The target is a bacterial cupin domain-containing protein.

Target sequence: MPETAKTLLVDYYLTNRDTASARVFRVYKPTPPHYHATCDEYLYVFSGRGTFWMNSPESQFEFGPGRLLFFERGTVHAIPEILESPLIFLSIDTPRRHPKDIIFVNPGDGTPESFIQAHN

Starting antibody Fv, numbered sequentially along each chain: VH: QVQLQESGPGLVKPSETLSLTCTVSGGSMDKYFWSWIRQPPGKGLEWIGYIVPFGFAVYNPSLKSRVTISVDTAKNQFSLNLNSVTAADTAVYYCARRPLGYDDDYYDPNNFTVWGQGTPVTVSS VL: DIVMTQSPLSLPVTPGEPASMSCRSSQSLVATEGDNLLDWYLQKPGQSPQLLIYLGSNRFSGVSDRFSGSGSGTNFTLKISRVEAEDVGVYYCMQTYKAQITFGPGTKVDIK

Co-folded model of the target and the binder:
């Protein structure tokens, strides 16, 4: 994982099959509200600490290593703060994640290209 | 070729609910925002809201308390309900789509590239 | 809310001559990657709107090269290099920077 990135995330696909993908990724900057149209997502926190919410900012909570998060497709979510770096997740996506399946609630916040640099 | 067609009553009484359906033919609903836009007589375009195939919707804040957009992918349709109408809701109502963008190369998922013909709705006693 | 304004609201034109109209937003429409999230639509009489220009300056497929968009941030311009009779209608700018989409009030283009 590089120490810096131009994108918010840098991803490495461990597996990528029609039924599921497994990814390891690092978050370099807070993520604005966004969602994914076609996959559900399990996130396991490998390292780092931050804050996370889904559906509504009022549901915001802190996470650290060992936490498992789950949300269905269409769930608006964000990481408003990174409290401890490096922030690294294991993700399982069902069905698989297309790298461009990233939709910002406010389109001015970014594009798939500004969000993620994906490696296979 | 994808086509969108609005349908519903052209006359609605004040205080009642305006209900419209947009029928999508010639394509799948899966990869698009499905939108409602209206135009009062002699006035400009006003965005009402959109829905995506899994049922997530975004509404114009000025209408949010009265509007519901829903989708039925089995029928290839999406609909608009606008409650408690007044004469100010008299307009031509358009359905339209724009790409979500995740399967094309991207650049502008926000383009309204396919529109219905529009359906006039009058709110009158 | 992002408020969109357009000027002039009415633009009488002579066929064969150039025409120009402007659109202003209440805040910058520049996205994180530098794109301007501003589109232009034409609504011809009795028709649904049609896309002309996206991302401030890109012509949509099939749109005549007589149309050009320019500008950045809060100020945008649509130009027609040589007006034709088929260009009559109302031109709307539209921002998609926020989830709430807003249109300008329109510039009505008519033959003198």
């Amino acid at each position: 994982m590089p120490e810096t990135a131009k994108t918010l995330l840098v991803d490495y696909y461990l597996t990528n099959r029609d039924t599921a993908s497994a990814r390891v990724f690092r978050v370099y900057k807070p993520t604005p509200p966004h969602y994914h149209a076609t996959c559900d997502e399990y996130l396991y926190v490998f390292s780092g600490r931050g804050t996370f919410w889904m559906n509504s900012p009022e549901s915001q909570f802190e996470f650290g290593p060992g936490r498992l998060l789950f949300f269905e497709r269409g769930t608006v979510h964000a990481i408003p703060e990174i409290l401890e770096s490096p922030l690294i997740f294991l993700s399982i996506d069902t069905p698989r994640r297309h790298p461009k399946d990233i939709i910002f609630v406010n389109p001015g916040d970014g594009t798939p290209e500004s969000f993620i640099q994906a490696h296979n | 070729q994808v086509q969108l067609q609005e349908s519903g009553p052209g006359l609605v009484k004040p205080s009642e609910t305006l209900s419209l359906t947009c029928t999508v033919s010639g394509g799948s609903m899966d990869k698009y925002f499905w939108s409602w836009i209206r135009q009062p007589p002699g006035k400009g375009l006003e965005w009402i809201g959109y829905i995506v195939p899994f049922g997530f919707a975004v509404y114009n804040p000025s209408l949010k308390s009265r509007v519901t957009i829903s989708v039925d992918t089995a029928k290839n349709q999406f609909s608009l309900n606008l409650n408690s109408v007044t004469a100010a809701d008299t307009a031509v109502y358009y359905c339209a789509r724009r790409p979500l963008g995740y399967d094309d190369d991207y650049y502008d998922p926000n383009n309204f590239t396919v529109w219905g013909q529009g359906t006039p709705v009058t709110v009158s006693s | 809310d992002i408020v969109m304004t357009q000027s002039p609201l009415s633009l009488p034109v002579t066929p064969g001559e150039p025409a120009s109209m402007s659109c202003r937003s209440s805040q910058s429409l520049v996205a994180t990657e530098g794109d301007n999230l501003l589109d232009w639509y034409l609504q011809k009489p009795g028709q649904s709107p049609q896309l002309l220009i996206y991302l401030g300056s890109n012509r949509f497929s099939g749109v005549s090269d007589r149309f050009s968009g320019s500008g950045s941030g809060t100020n945008f311009t649509l130009k027609i290099s040589r007006v034709e009779a088929e260009d009559v209608g109302v031109y709307y700018c539209m921002q998609t920077y926020k989830a709430q989409i807003t249109f300008g009030p329109g510039t009505k283009v008519d033959i003198k």

Every structure and every effect on binding described here comes from computation, not from an experiment.

The first step, heavy-chain Y102Q with light-chain E33L, is likely a setback. In the starting design, our template, heavy-chain Y102 lies against the target's A37, T38, K100 and D101. Light-chain E33 hydrogen-bonds to target T111 and the backbone of S114, despite sitting near the like-charged E113. The variant cannot be placed reliably, so losing the ring, the hydrogen bonds or both could be responsible.

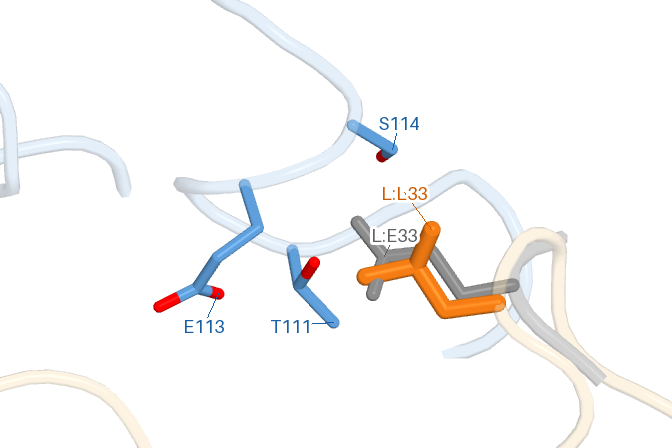
Light-chain E33L near target T111, E113 and S114, with the old side chain gray, the new one orange and target residues blue. Dashes in these pictures mark polar contacts in a single prediction; the discussion ignores those that don't recur across predictions.

Heavy-chain F54Y with light-chain K98R is predicted to leave binding about as it is. In CDR-H2, F54 rests on target Y35, A37 and G74, whereas tyrosine only grazes R73 and G74. Light-chain position 98 skims target N106 and P107 with either basic side chain. Some CDR-L1 packing also disappears, and the contacts do not explain why these losses cost so little.

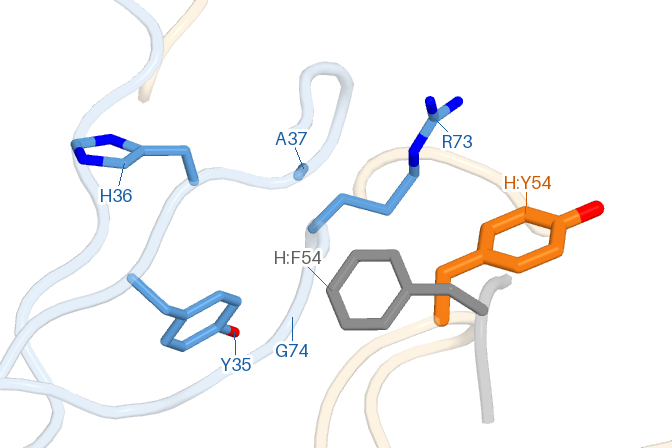
Heavy-chain F54Y beside target Y35, A37, R73 and G74.

If heavy-chain Y102F and light-chain Y97P/A99Y go in, the template is expected to remain the better binder. In CDR-L3, Y97 forms a backbone-to-backbone hydrogen bond with target G108, while A99 touches V105 and bonds to N106 through its backbone. The variant has no trustworthy pose. Proline lacks an amide hydrogen and constrains the loop, making it a plausible culprit, though tyrosine at 99 could also crowd the site.

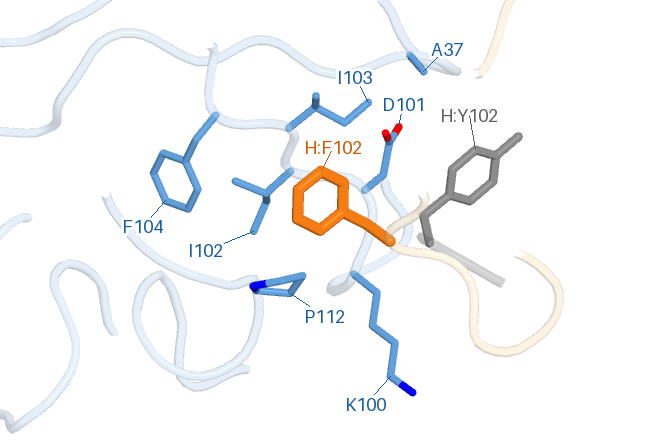
Heavy-chain Y102F among target A37, K100, D101 and I103.

From what the model says, heavy-chain F54Y/Y102F/Y106R has little effect on binding. Y54 this time contacts target A37 and hydrogen-bonds to its backbone. F102 keeps target K100 and D101 and trades A37 and T38 for I103, while R106 gives up a marginal contact with K100. The hydroxyl at 102 looks dispensable here, which points toward the light-chain edits in the previous step.

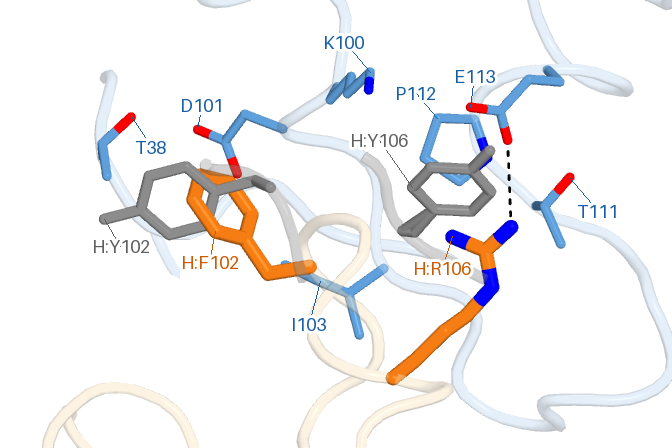
Heavy-chain Y102F/Y106R with target K100, D101 and I103.

Introducing heavy-chain F56Y and light-chain A31G raises predicted affinity, and both are carried into the template. Y56 keeps the phenylalanine's contacts with target Y35 and V76, while glycine mostly withdraws from target G108. Neighboring light-chain T32 gains target G110 but loses its hydrogen bond to the D109 backbone, and E33 stops packing against S114. Glycine may let CDR-L1 settle differently, but the contacts offer no clear reason for the gain.

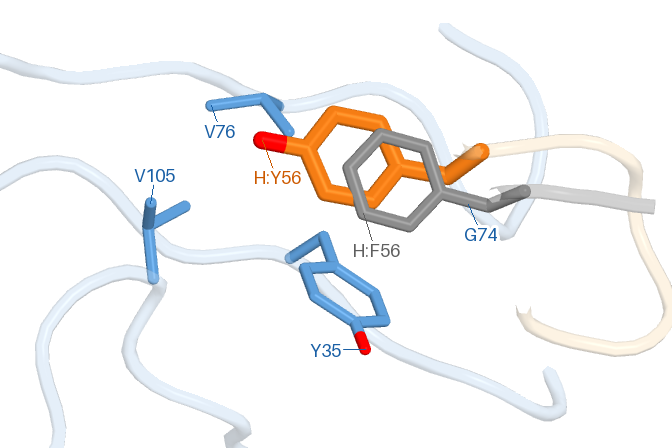
Heavy-chain F56Y against target Y35 and V76.

It would seem that heavy-chain L100D/D108N with light-chain T96D leaves affinity higher, and this variant becomes the template. In CDR-H3, D100 contacts target I103 as leucine did, and N108 stays out of steady contact. Light-chain D96 brushes target G108 as well as P107. Meanwhile, heavy-chain F54 gains packing against target Y35, and Y102 against I103. Aspartate is an odd partner for isoleucine, so the benefit may come indirectly from how the loops sit.

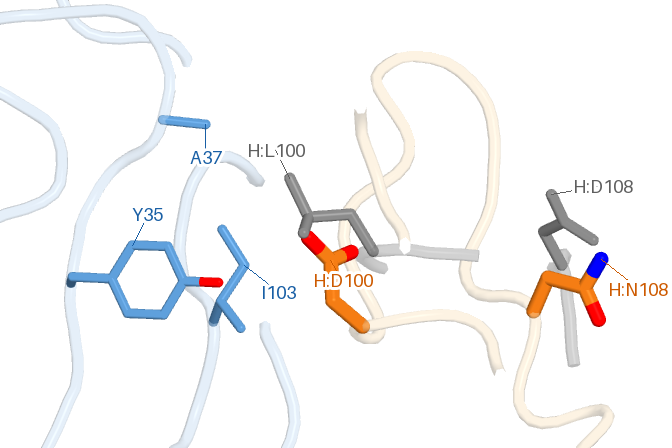
Heavy-chain L100D/D108N with target Y35, A37 and I103.

Heavy-chain Y50D/Y106E with light-chain A99V is likely a major setback. In the template, the two tyrosines only skim target V105 and K100, respectively, while A99 lies against V105 and N106. No dependable pose emerges for the variant. A branched valine might disturb that close backbone approach, or the new acids might suit this acidic stretch of target poorly, but we cannot separate the effects.

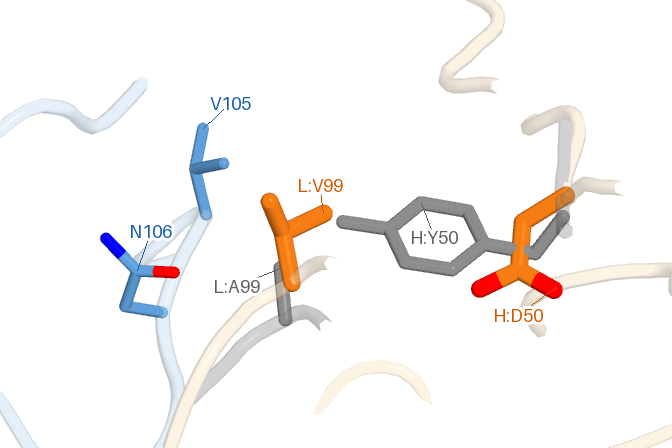
Light-chain A99V and heavy-chain Y50D near target V105 and N106.

The modelled effect of heavy-chain Y56R/D100Y with light-chain K98L is to weaken binding. Y56 now lies across target V76 and V105, whereas arginine contacts Y35 and V76. Y100 adds target A37 to I103, but heavy-chain Y102 loses I103, and light-chain L98 remains peripheral. A charged side chain may cover the valines less well than a ring, and bulk at 100 may displace Y102.

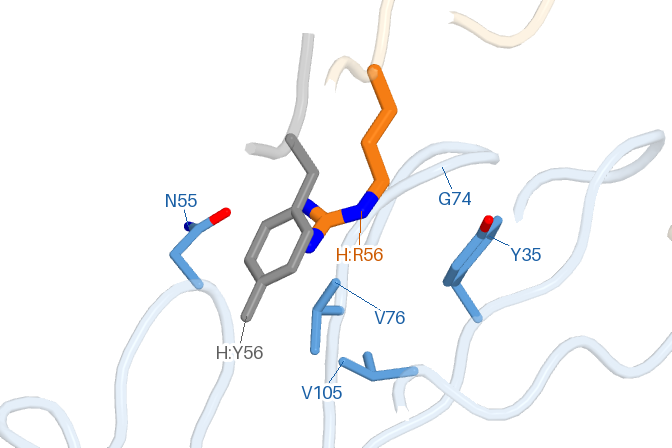
Heavy-chain Y56R near target Y35, V76 and V105.

With heavy-chain V52T and light-chain Y97F, the template is outperformed by a wide predicted margin, so both edits are kept. Threonine sits firmly against target Y35, which valine only grazed, and heavy-chain Y102 regains K100. F97 preserves both the packing and the backbone hydrogen bond with target G108. Threonine offers polarity at nearly the same size, and phenylalanine sheds a hydroxyl with no evident partner, though such modest changes do not fully explain so large a gain.

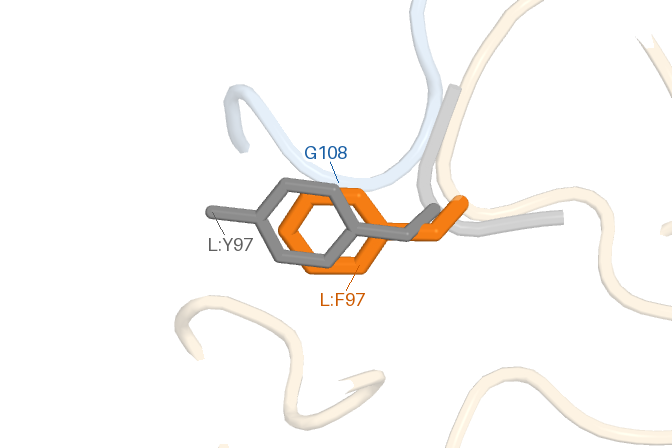
Light-chain Y97F beside target G108.

The model suggests that heavy-chain D103Y with light-chain E33S/A99N greatly diminishes binding. Heavy-chain position 103 stays on the fringe of target K100 but loses its complementary charge. Serine at 33 escapes the repulsion from target E113, yet forfeits the hydrogen bond and most of the contact with T111, probably because it is too short. N99 retains alanine's contacts and adds packing against target N106, and heavy-chain Y50 gains a bond to the V105 backbone, evidently without compensating.

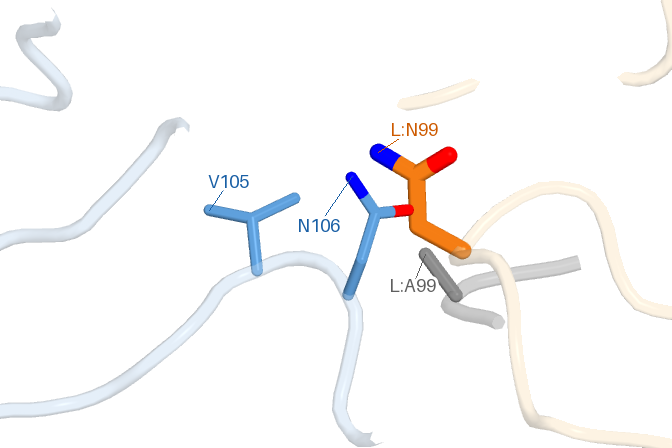
Light-chain A99N beside target V105 and N106.

Introducing heavy-chain Y56A and light-chain F97Y lowers computed affinity. Alanine only brushes target G74 and V76, giving up the ring's cover of V76 and V105. Y97 makes the same contacts with target G108 as phenylalanine. Lost hydrophobic packing is the visible explanation, but this step also reverses part of the last gain.

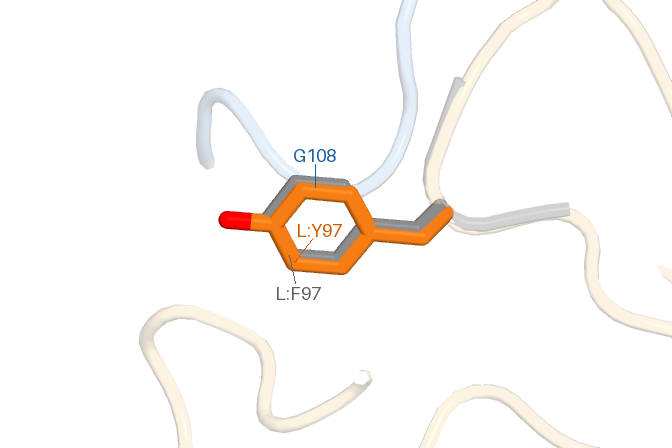
Light-chain F97Y beside target G108.

Heavy-chain F54W with light-chain E33Q/F97Y also appears to leave affinity lower. Tryptophan contacts the same target Y35, A37, R73 and G74 that F54 now does. Glutamine keeps the T111 hydrogen bond without the repulsion from E113, Y97 holds G108, and heavy-chain D100 gains a hydrogen bond to target Y35. These contacts do not explain the loss. F97Y recurring in a weaker variant hints that phenylalanine is preferred, though it is never tested alone.

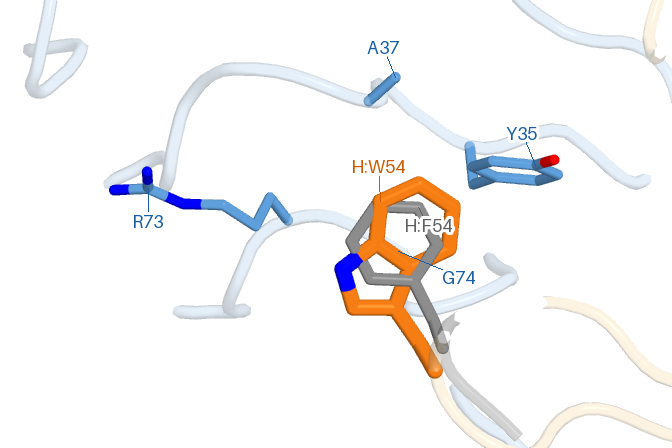
Heavy-chain F54W among target Y35, A37, R73 and G74.

Light-chain D96N/F97A/A99F is likely a setback. N96 stays marginal, but A97 loses both the packing and the backbone bond with target G108, and light-chain L37 comes away from P107. F99 keeps the bond to target N106 but leaves V105. The ring at 97 may help hold the backbone in position, and a ring at 99 does not seem to replace it.

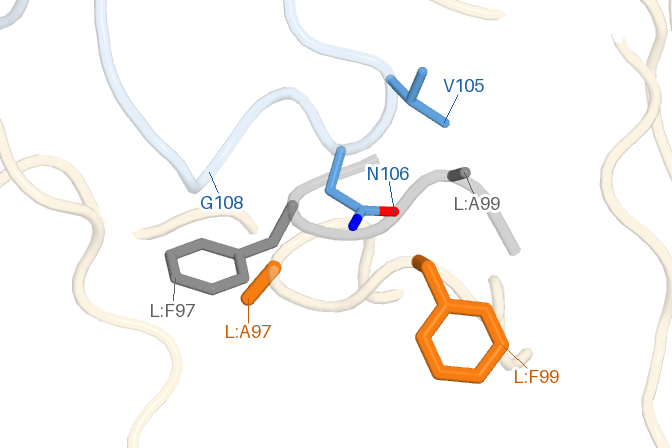
Light-chain F97A/A99F along target V105, N106 and G108.

Heavy-chain F54S/N110M is predicted to weaken binding. Serine contacts target G74 and hydrogen-bonds to its backbone, but abandons Y35, A37 and R73. Methionine loses asparagine's faint contact with target P107. The larger change is at 54, where a hydrogen bond probably cannot make up for the surface a ring buries.

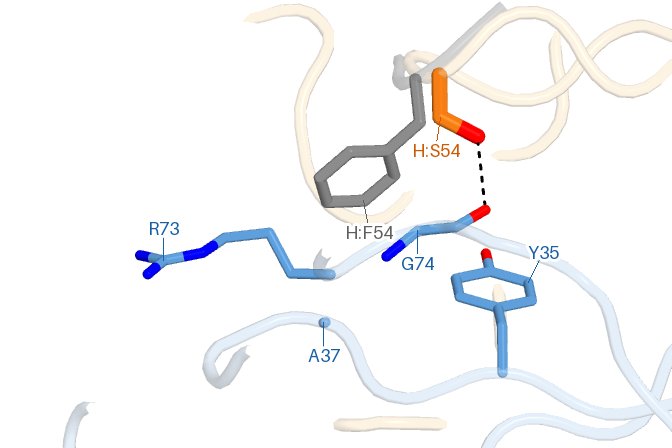
Heavy-chain F54S among target Y35, A37, R73 and G74.

The best design overall is the template from the ninth step, carrying heavy-chain V52T/F56Y/L100D/D108N and light-chain A31G/T96D/Y97F. Its interface is confidently modelled, and it is predicted to bind far better than the start.

Final sequence: VH: QVQLQESGPGLVKPSETLSLTCTVSGGSMDKYFWSWIRQPPGKGLEWIGYITPFGYAVYNPSLKSRVTISVDTAKNQFSLNLNSVTAADTAVYYCARRPDGYDDDYYNPNNFTVWGQGTPVTVSS VL: DIVMTQSPLSLPVTPGEPASMSCRSSQSLVGTEGDNLLDWYLQKPGQSPQLLIYLGSNRFSGVSDRFSGSGSGTNFTLKISRVEAEDVGVYYCMQDFKAQITFGPGTKVDIK

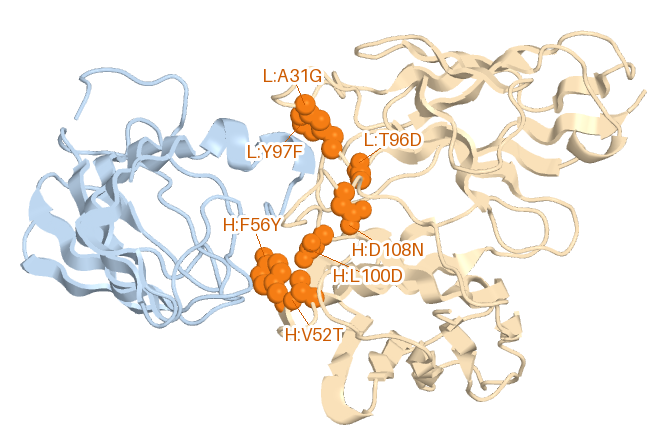
The final complex, with the target pale blue, the binder pale orange and side chains that differ from the start as orange spheres.

For this target, the predictions favor aromatic cover from the heavy chain: F54 over target Y35, A37, R73 and G74, Y56 over V76 and V105, and a ring at 102 against K100, D101 and I103. Heavy-chain F33 also rests on I103, though it is never varied. Compact polar side chains fit between these rings, with heavy-chain T52 at target Y35 and D100 at I103.

From the light chain, the predictions favor close backbone contact along target N106 to G108, with phenylalanine at 97, alanine at 99 and L37 against P107. In CDR-L1 they favor glycine at 31, T32 bonding to target S114, and a side chain at 33 that can reach and hydrogen-bond to T111, even at the price of nearby like charge.

The edits to avoid are those that strip the rings from heavy-chain 54, 56 or 102 or light-chain 97, enlarge light-chain 99, or remove the hydrogen bond at light-chain 33. Since every step combines edits, these are patterns across the predictions rather than effects established for single residues.